# Side-chain swaps in a minibinder against glycine cleavage system protein H

The target is glycine cleavage system protein H from Lactobacillaceae.

Target sequence: MTNDSEYLKITEEDNYYTVGLQASAKEALGDVKFVDIVESNKSLNKGDMFASVEAKKAVVELEMPLDSKIIETNSDVEDNPESIYDNDTWLVKLEKK

Starting minibinder sequence: EPMTLHLPYDSGEELYLEIDRDEVFIRYRPGEGAEPREVTLTGPENITEDEIYRVAAEYGFPERVARIIIAMLKKWRRAQ

The predicted pose of the binder on its target:
Amino acid sequence: MTNDSEYLKITEEDNYYTVGLQASAKEALGDVKFVDIVESNKSLNKGDMFASVEAKKAVVELEMPLDSKIIETNSDVEDNPESIYDNDTWLVKLEKK
Amino acid sequence: EPMTLHLPYDSGEELYLEIDRDEVFIRYRPGEGAEPREVTLTGPENITEDEIYRVAAEYGFPERVARIIIAMLKKWRRAQ
């Protein structure tokens, strides 16, 4: 089981951070079949798991890149896990302090 | 209508779940060439997380797999 921040794509927006997967993660993980994201409005510390990804080549637990509150989760990815690699796909939006 | 999940991993590990109003069917293969471990649970609306962990321990499902089953039960319940 691997958790690695090199898979995360973090974008700083005006009022929040957007977190998704690097498109390059597809080489390491393969097709993603299951994604589970924690509930929105949950405050987590850096290193806490916020999502799990079950893929053909690997299983990854995605860890918070900073202490923050998850203000929004992307249920479309949970419903359509293979879309996780699509351009502009995101998993969570994180509150800025 | 039944909700299904099929996770065939390159390692040979495989998980299959099927959930309908009556039952949860679980088939887990820990690796290529291994015999599948199968169990059917009744009453998916009422199954607790503790019960899933007990079943996982009894049938040799890893804790990670138990968490997937729990997540799928929650998803199924929301869709009802």

All structures and outcomes below are predictions from a structural model, plausible but not verified by measurement.

## Design 1: P8D

P8, in the binder's first strand, only grazes target K56. After P8D, the predicted affinity for the target is higher, and this design becomes the template, the running best on which the next swap is made.

D8 forms a backbone hydrogen bond and a salt bridge with K56. Elsewhere, binder L7 gains contact with target F34, while binder D10 loses its salt bridge to K56. Aspartate probably helps by supplying both a negative charge and the backbone NH that proline lacks.

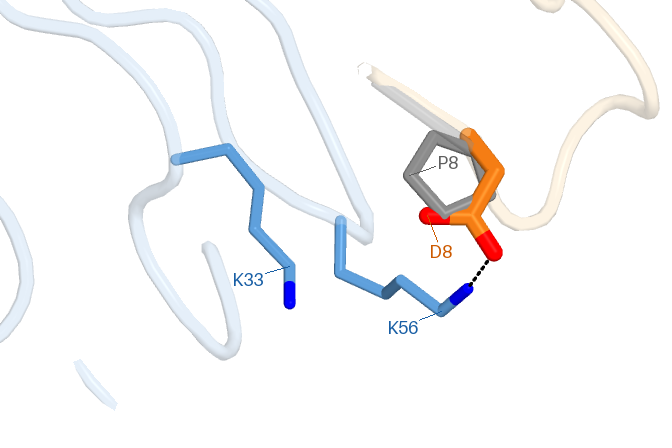
P8D near target K33 and K56, with the old side chain in gray, the new one in orange and target residues in blue. In every panel, a dashed line is a polar contact in that particular model; the description keeps to bonds found in a majority of the models.

## Design 2: Y9H

Binder Y9, next along the strand, hydrogen-bonds to target E54 and packs against E54, A55 and V59. Once Y9H is made, the modelled interaction is strengthened, and H9 joins D8 in the template.

H9 keeps the hydrogen bond and packing with E54, and trades the other packing for a hydrogen bond to the A55 backbone. Binder D10 regains its salt bridge to target K56, and binder L7 leaves target F34. The smaller ring may fit these polar groups better.

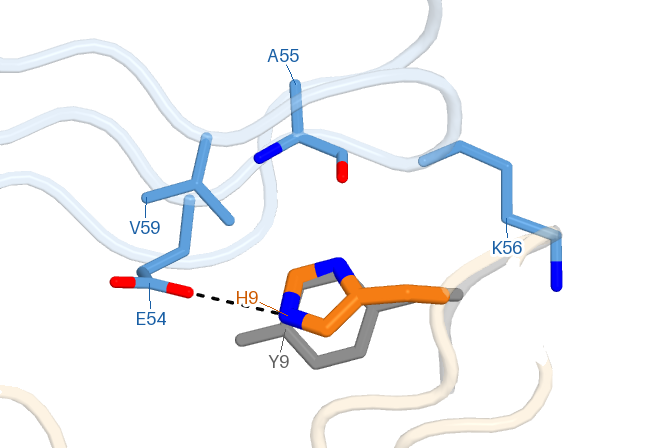
Y9H with target E54, A55, K56 and V59.

## Design 3: D10W

D10, in a binder loop, meets target K56 through a backbone-to-backbone hydrogen bond, packing and a salt bridge. The outcome of D10W is a predicted loss of binding, so the template keeps D10.

W10 retains the backbone bond and packs against target K56 and K57, but cannot form the salt bridge. A bulky aromatic ring seems a poor partner for these flexible, charged loop residues.

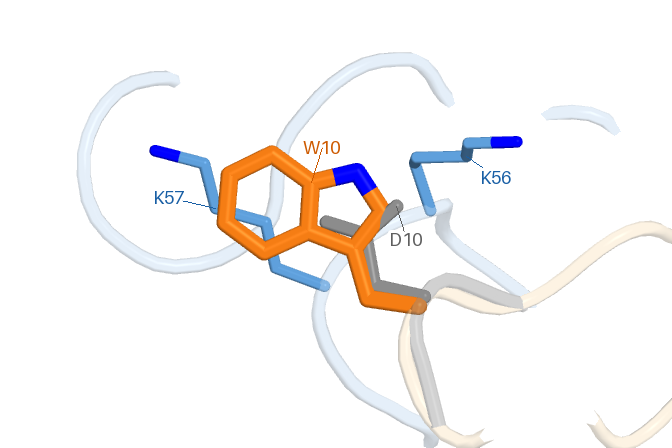
D10W with target K56 and K57.

## Design 4: L5E

L5, in the binder's first strand, packs against target F34. After L5E, the computed affinity is far lower, and the swap is discarded.

The model finds no reliable binding pose. A likely cause is the cost of placing a carboxylate, which needs water or polar partners, against a nonpolar ring.

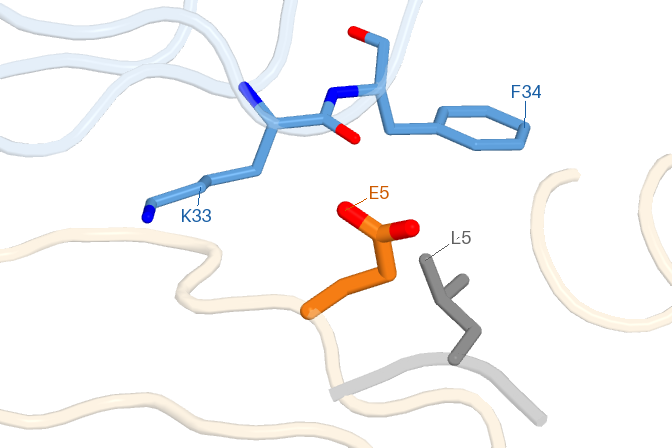
L5E overlaid on the template's pose, with target K33 and F34.

## Design 5: D10F

Phenylalanine replaces the binder's loop aspartate, which pairs with target K56 through both backbone and side chain. Once D10F is made, the predicted interaction is undermined, and D10 stays.

Like tryptophan, F10 keeps the backbone bond and lies against target K56 and K57 without a salt bridge. Added aromatic contact apparently does not make up for removing a small polar residue.

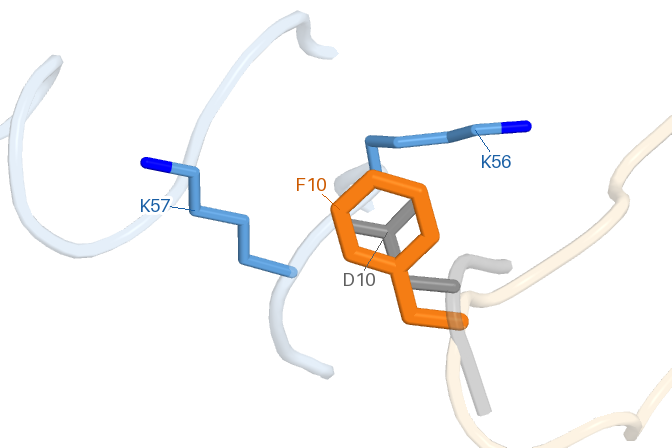
D10F with target K56 and K57.

## Design 6: K75E

K75, in the binder's second helix, makes only marginal contact with target E78 and D79 in the template. The outcome of K75E is a loss of modelled binding, and the template is unchanged.

E75 places a negative charge close to D79. Repulsion from this acidic patch is the likely explanation.

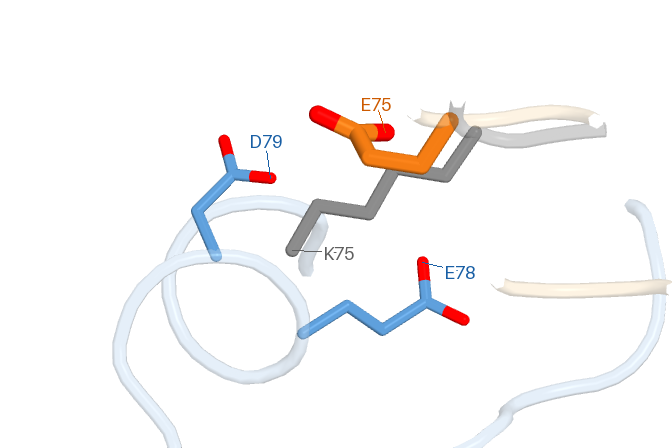
K75E with target E78 and D79.

## Design 7: K75R

This swap keeps the positive charge of binder K75, which just brushes target E78 and D79. After K75R, the predicted affinity is higher, and R75 enters the template alongside D8 and H9.

R75 forms salt bridges with target D36 and E78, hydrogen-bonds to the backbones of V35 and E78, and packs against F34 and E78. Arginine's broad, flat guanidinium group can donate hydrogen bonds in several directions, which probably lets it span partners that lysine does not.

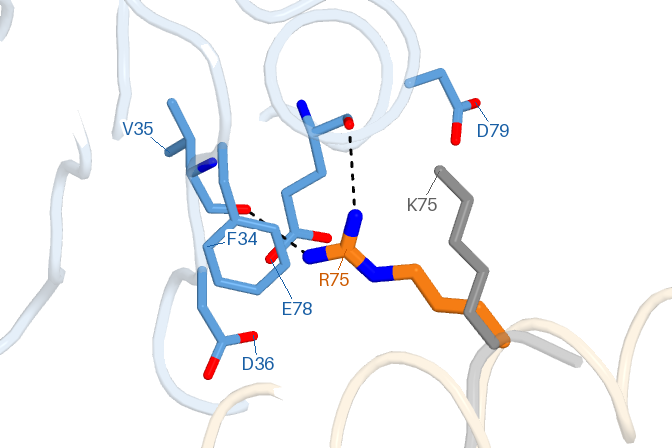
K75R with target F34, V35, D36, E78 and D79.

## Design 8: R64L

R64, earlier in the same binder helix, forms a salt bridge with target E54 and packs against E54 and V59. Once R64L is made, the modelled interaction is severely undermined, so R64 is retained.

No dependable pose emerges. Leucine is shorter and uncharged, and probably leaves E54 without an important counter-charge.

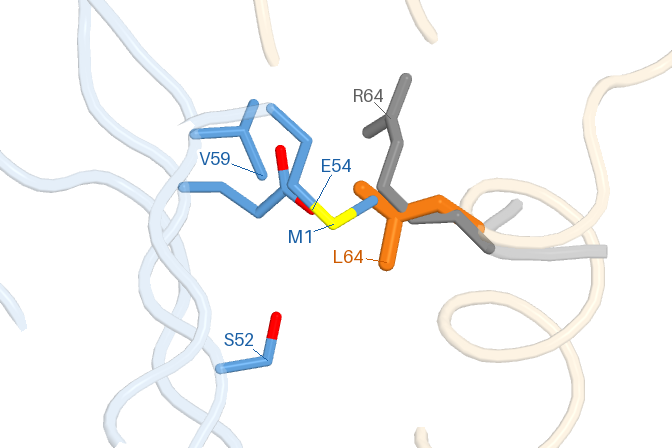
R64L with target M1, S52, E54 and V59.

## Design 9: D10N

This swap preserves the shape of binder D10 but removes the charge that pairs with target K56. The outcome of D10N is no real change in predicted binding, and the template keeps D10.

N10 maintains the backbone bond and packing with K56. The salt bridge therefore looks dispensable, perhaps because binder D8 also pairs with that lysine. The earlier losses with tryptophan and phenylalanine more likely reflect bulk or nonpolar character than missing charge.

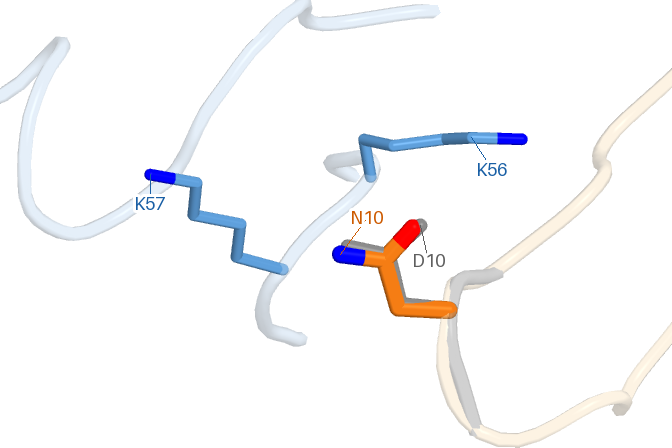
D10N with target K56 and K57.

## Design 10: M72F

M72, in the binder's second helix, packs against target F34. After M72F, the expected affinity is much lower, and the swap is dropped.

F72 hardly reaches F34, although binder A71 now touches it. Flexible methionine can probably mould itself to the target's ring in a way that a rigid phenyl group cannot.

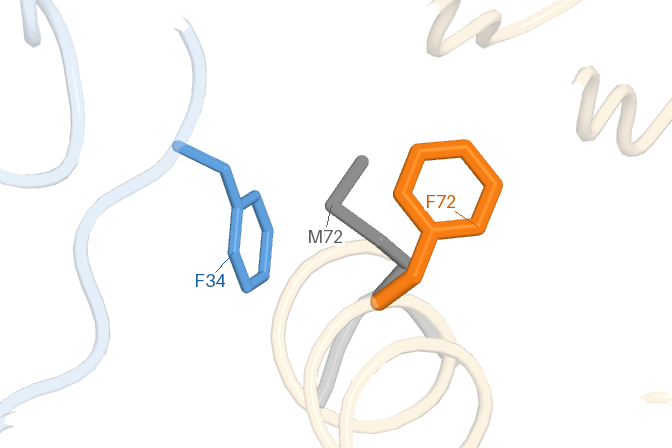
M72F with target F34.

## Design 11: I68Y

Binder I68, a helical turn before M72, packs against target F34 and E54. Once I68Y is made, the predicted interaction is greatly weakened, and I68 stays.

Y68 touches target F34, D36, S52 and E54 and hydrogen-bonds to E54. Binder H9 gains contact with target V59, and binder R67 with target M49 and S52. However, the binder loses L7's packing on target K33, along with D8's salt bridge and D10's backbone bond to target K56. The large ring appears to shift the binder at the expense of its first strand and loop.

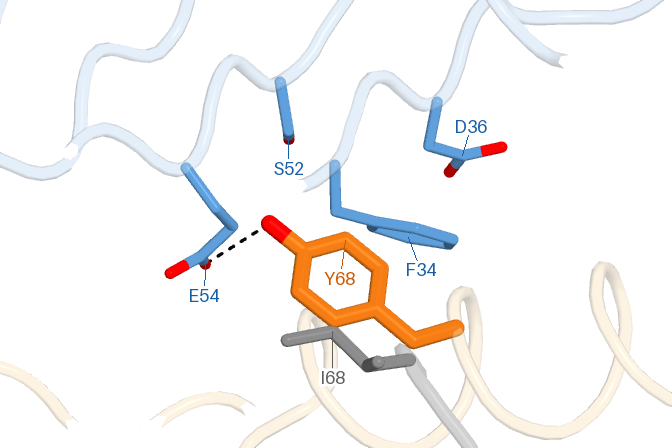
I68Y with target F34, D36, S52 and E54.

## Design 12: I68L

Binder I68, resting on target F34 and E54, is replaced by its isomer. The outcome of I68L is a loss of computed binding, and the template is unchanged.

L68 packs against the same residues, while binder R67 gains a salt bridge to target E61 and binder A71 touches F34. These contacts do not explain the loss, though isoleucine's branching may simply fit better.

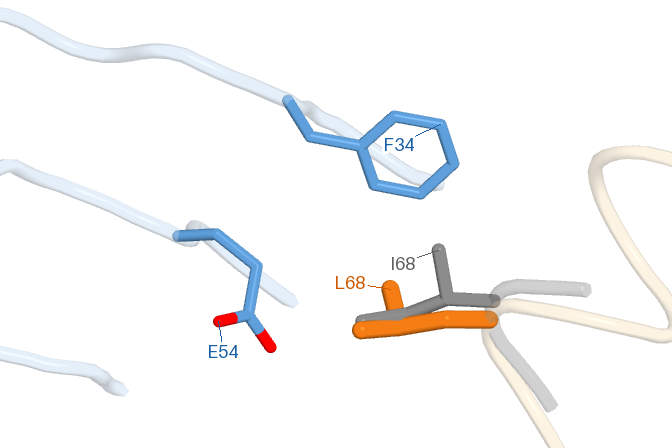
I68L with target F34 and E54.

## Design 13: I68K

This swap introduces a positive charge where binder I68 contacts target F34 and E54. After I68K, the predicted affinity is far lower, and isoleucine is kept.

The model cannot place the binder with confidence. Although E54 is acidic, the position seems to need compact nonpolar packing more than a complementary charge.

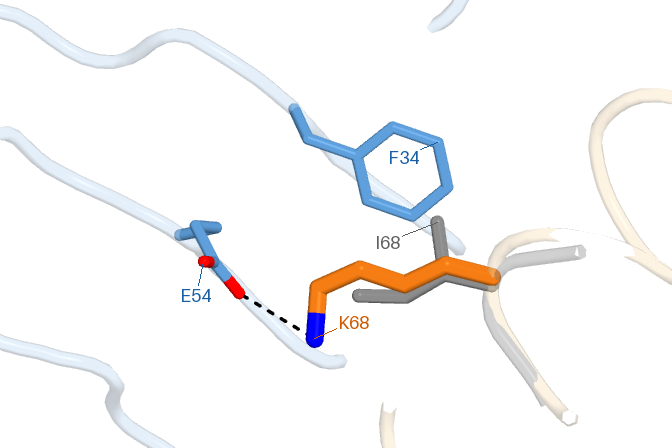
I68K with target F34 and E54.

## Design 14: L5M

Methionine replaces binder L5, which lies against target F34. Once L5M is made, the modelled interaction is about as strong as in the template, which keeps L5.

M5 makes no consistent contact with the target. This suggests that the leucine contact itself contributes little, and that L5E suffers mainly from the charge it introduces.

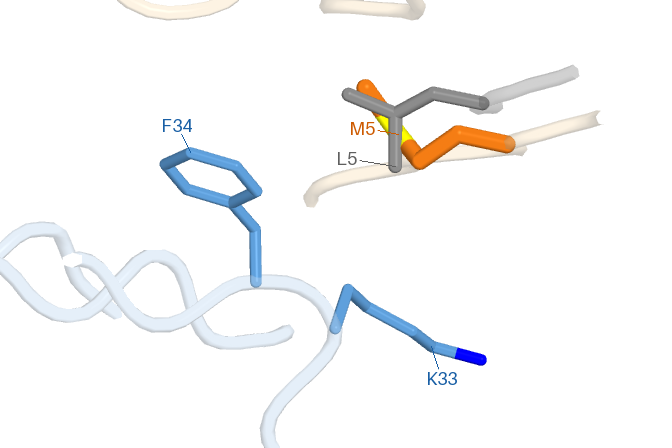
L5M with target K33 and F34.

## Design 15: R75L

Binder R75 links target F34, V35, D36 and E78 through packing, hydrogen bonds and salt bridges. The outcome of R75L is a large predicted loss of binding, so R75 remains.

L75 only skims target E78 and D79. Binder A71 gains contact with target F34, and binder R64 loses its packing on target E54. Leucine's inability to supply any of arginine's polar bonds probably accounts for the drop.

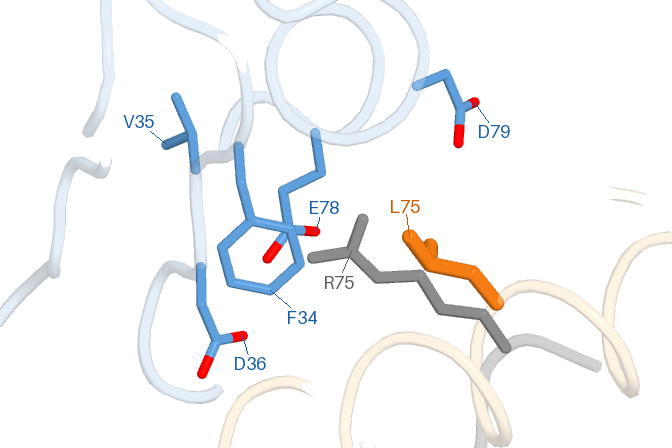
R75L with target F34, V35, D36, E78 and D79.

## Design 16: R75F

An aromatic ring replaces binder R75 and its network with target F34, V35, D36 and E78. After R75F, the computed affinity is far lower, and the swap is not kept.

F75 packs against target D79 alone, and binder R67 gains a salt bridge to target E61. The ring is flat like a guanidinium group, but flatness without charge or hydrogen-bond donors seems of little use here.

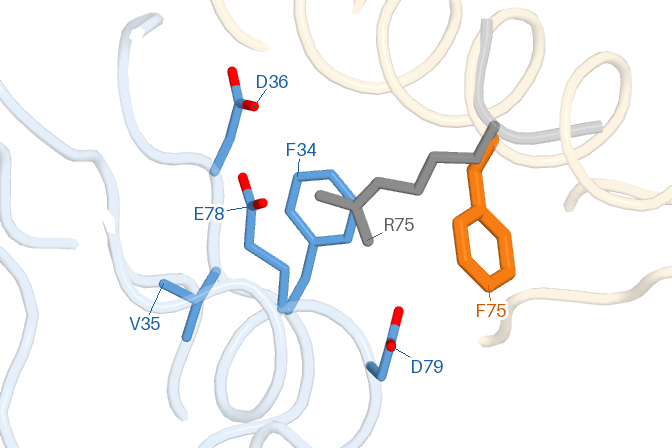
R75F with target F34, V35, D36, E78 and D79.

## Design 17: R75Q

Glutamine offers a neutral polar group in place of binder R75, the salt-bridge partner of target D36 and E78. Once R75Q is made, the predicted interaction is weakened, and the template keeps R75.

Q75 makes only glancing contact with target E78 and D79, while binder A71 touches target F34. The loss is smaller than with leucine or phenylalanine, suggesting that polarity is better tolerated here but cannot replace arginine's reach and charge.

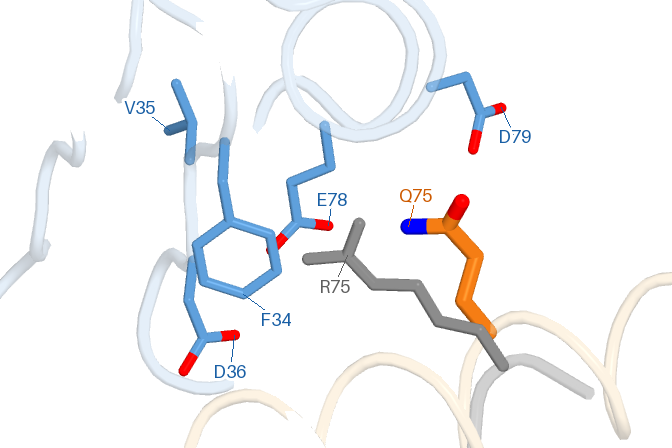
R75Q with target F34, V35, D36, E78 and D79.

## Design 18: R64Y

Binder R64 packs against target E54 and V59 and forms a salt bridge with E54. The outcome of R64Y is a large loss of modelled binding, and R64 stays.

As with leucine, no trustworthy pose is found. Tyrosine's size and hydroxyl group apparently cannot stand in for a long, positively charged side chain.

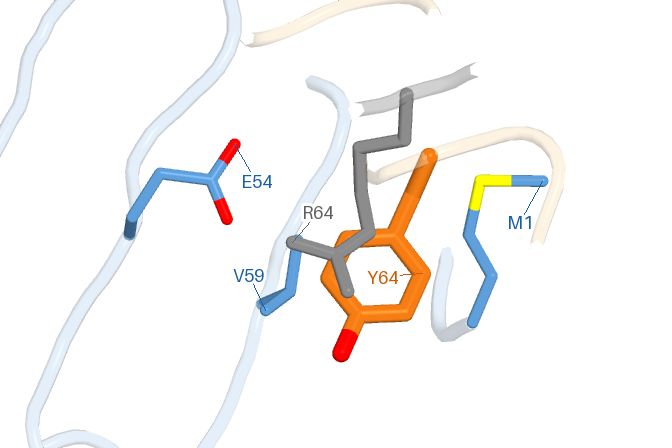
R64Y with target M1, E54 and V59.

## What the target wants from a binder

The best design is Design 7, which carries P8D, Y9H and K75R. It is predicted to bind far better than the starting sequence, with a confidently modelled interface.

Final sequence: EPMTLHLDHDSGEELYLEIDRDEVFIRYRPGEGAEPREVTLTGPENITEDEIYRVAAEYGFPERVARIIIAMLKRWRRAQ

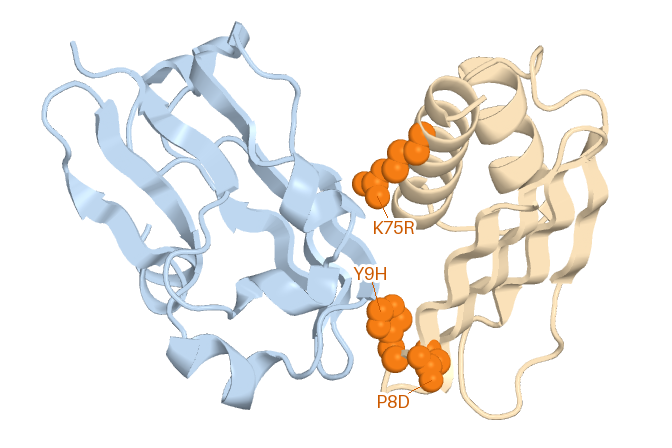
The whole final complex, with the target in pale blue, the binder in pale orange and the side chains that differ from the start as orange spheres.

The predictions favor nonpolar packing on target F34, flanked by matched polar contacts. In the binder's helix, compact I68 and flexible M72 cover F34. On either side, R64 pairs with target E54, and R75 engages target D36, E78 and the V35 backbone. Both positions prefer arginine to every alternative tried.

In the binder's strand and loop, the predictions favor D8 against target K56, H9 against target E54 and the A55 backbone, and a small polar residue at position 10, either aspartate or asparagine. Binder L7 packs on target K33 and E54 but is not varied, and position 5 accepts leucine or methionine.

The model disfavors glutamate at binder positions 5 and 75, lysine or even leucine at 68, and aromatic rings at 10, 64, 68, 72 and 75. Extra contacts alone do not improve predicted binding, particularly when they come at the cost of the bonds to target K56.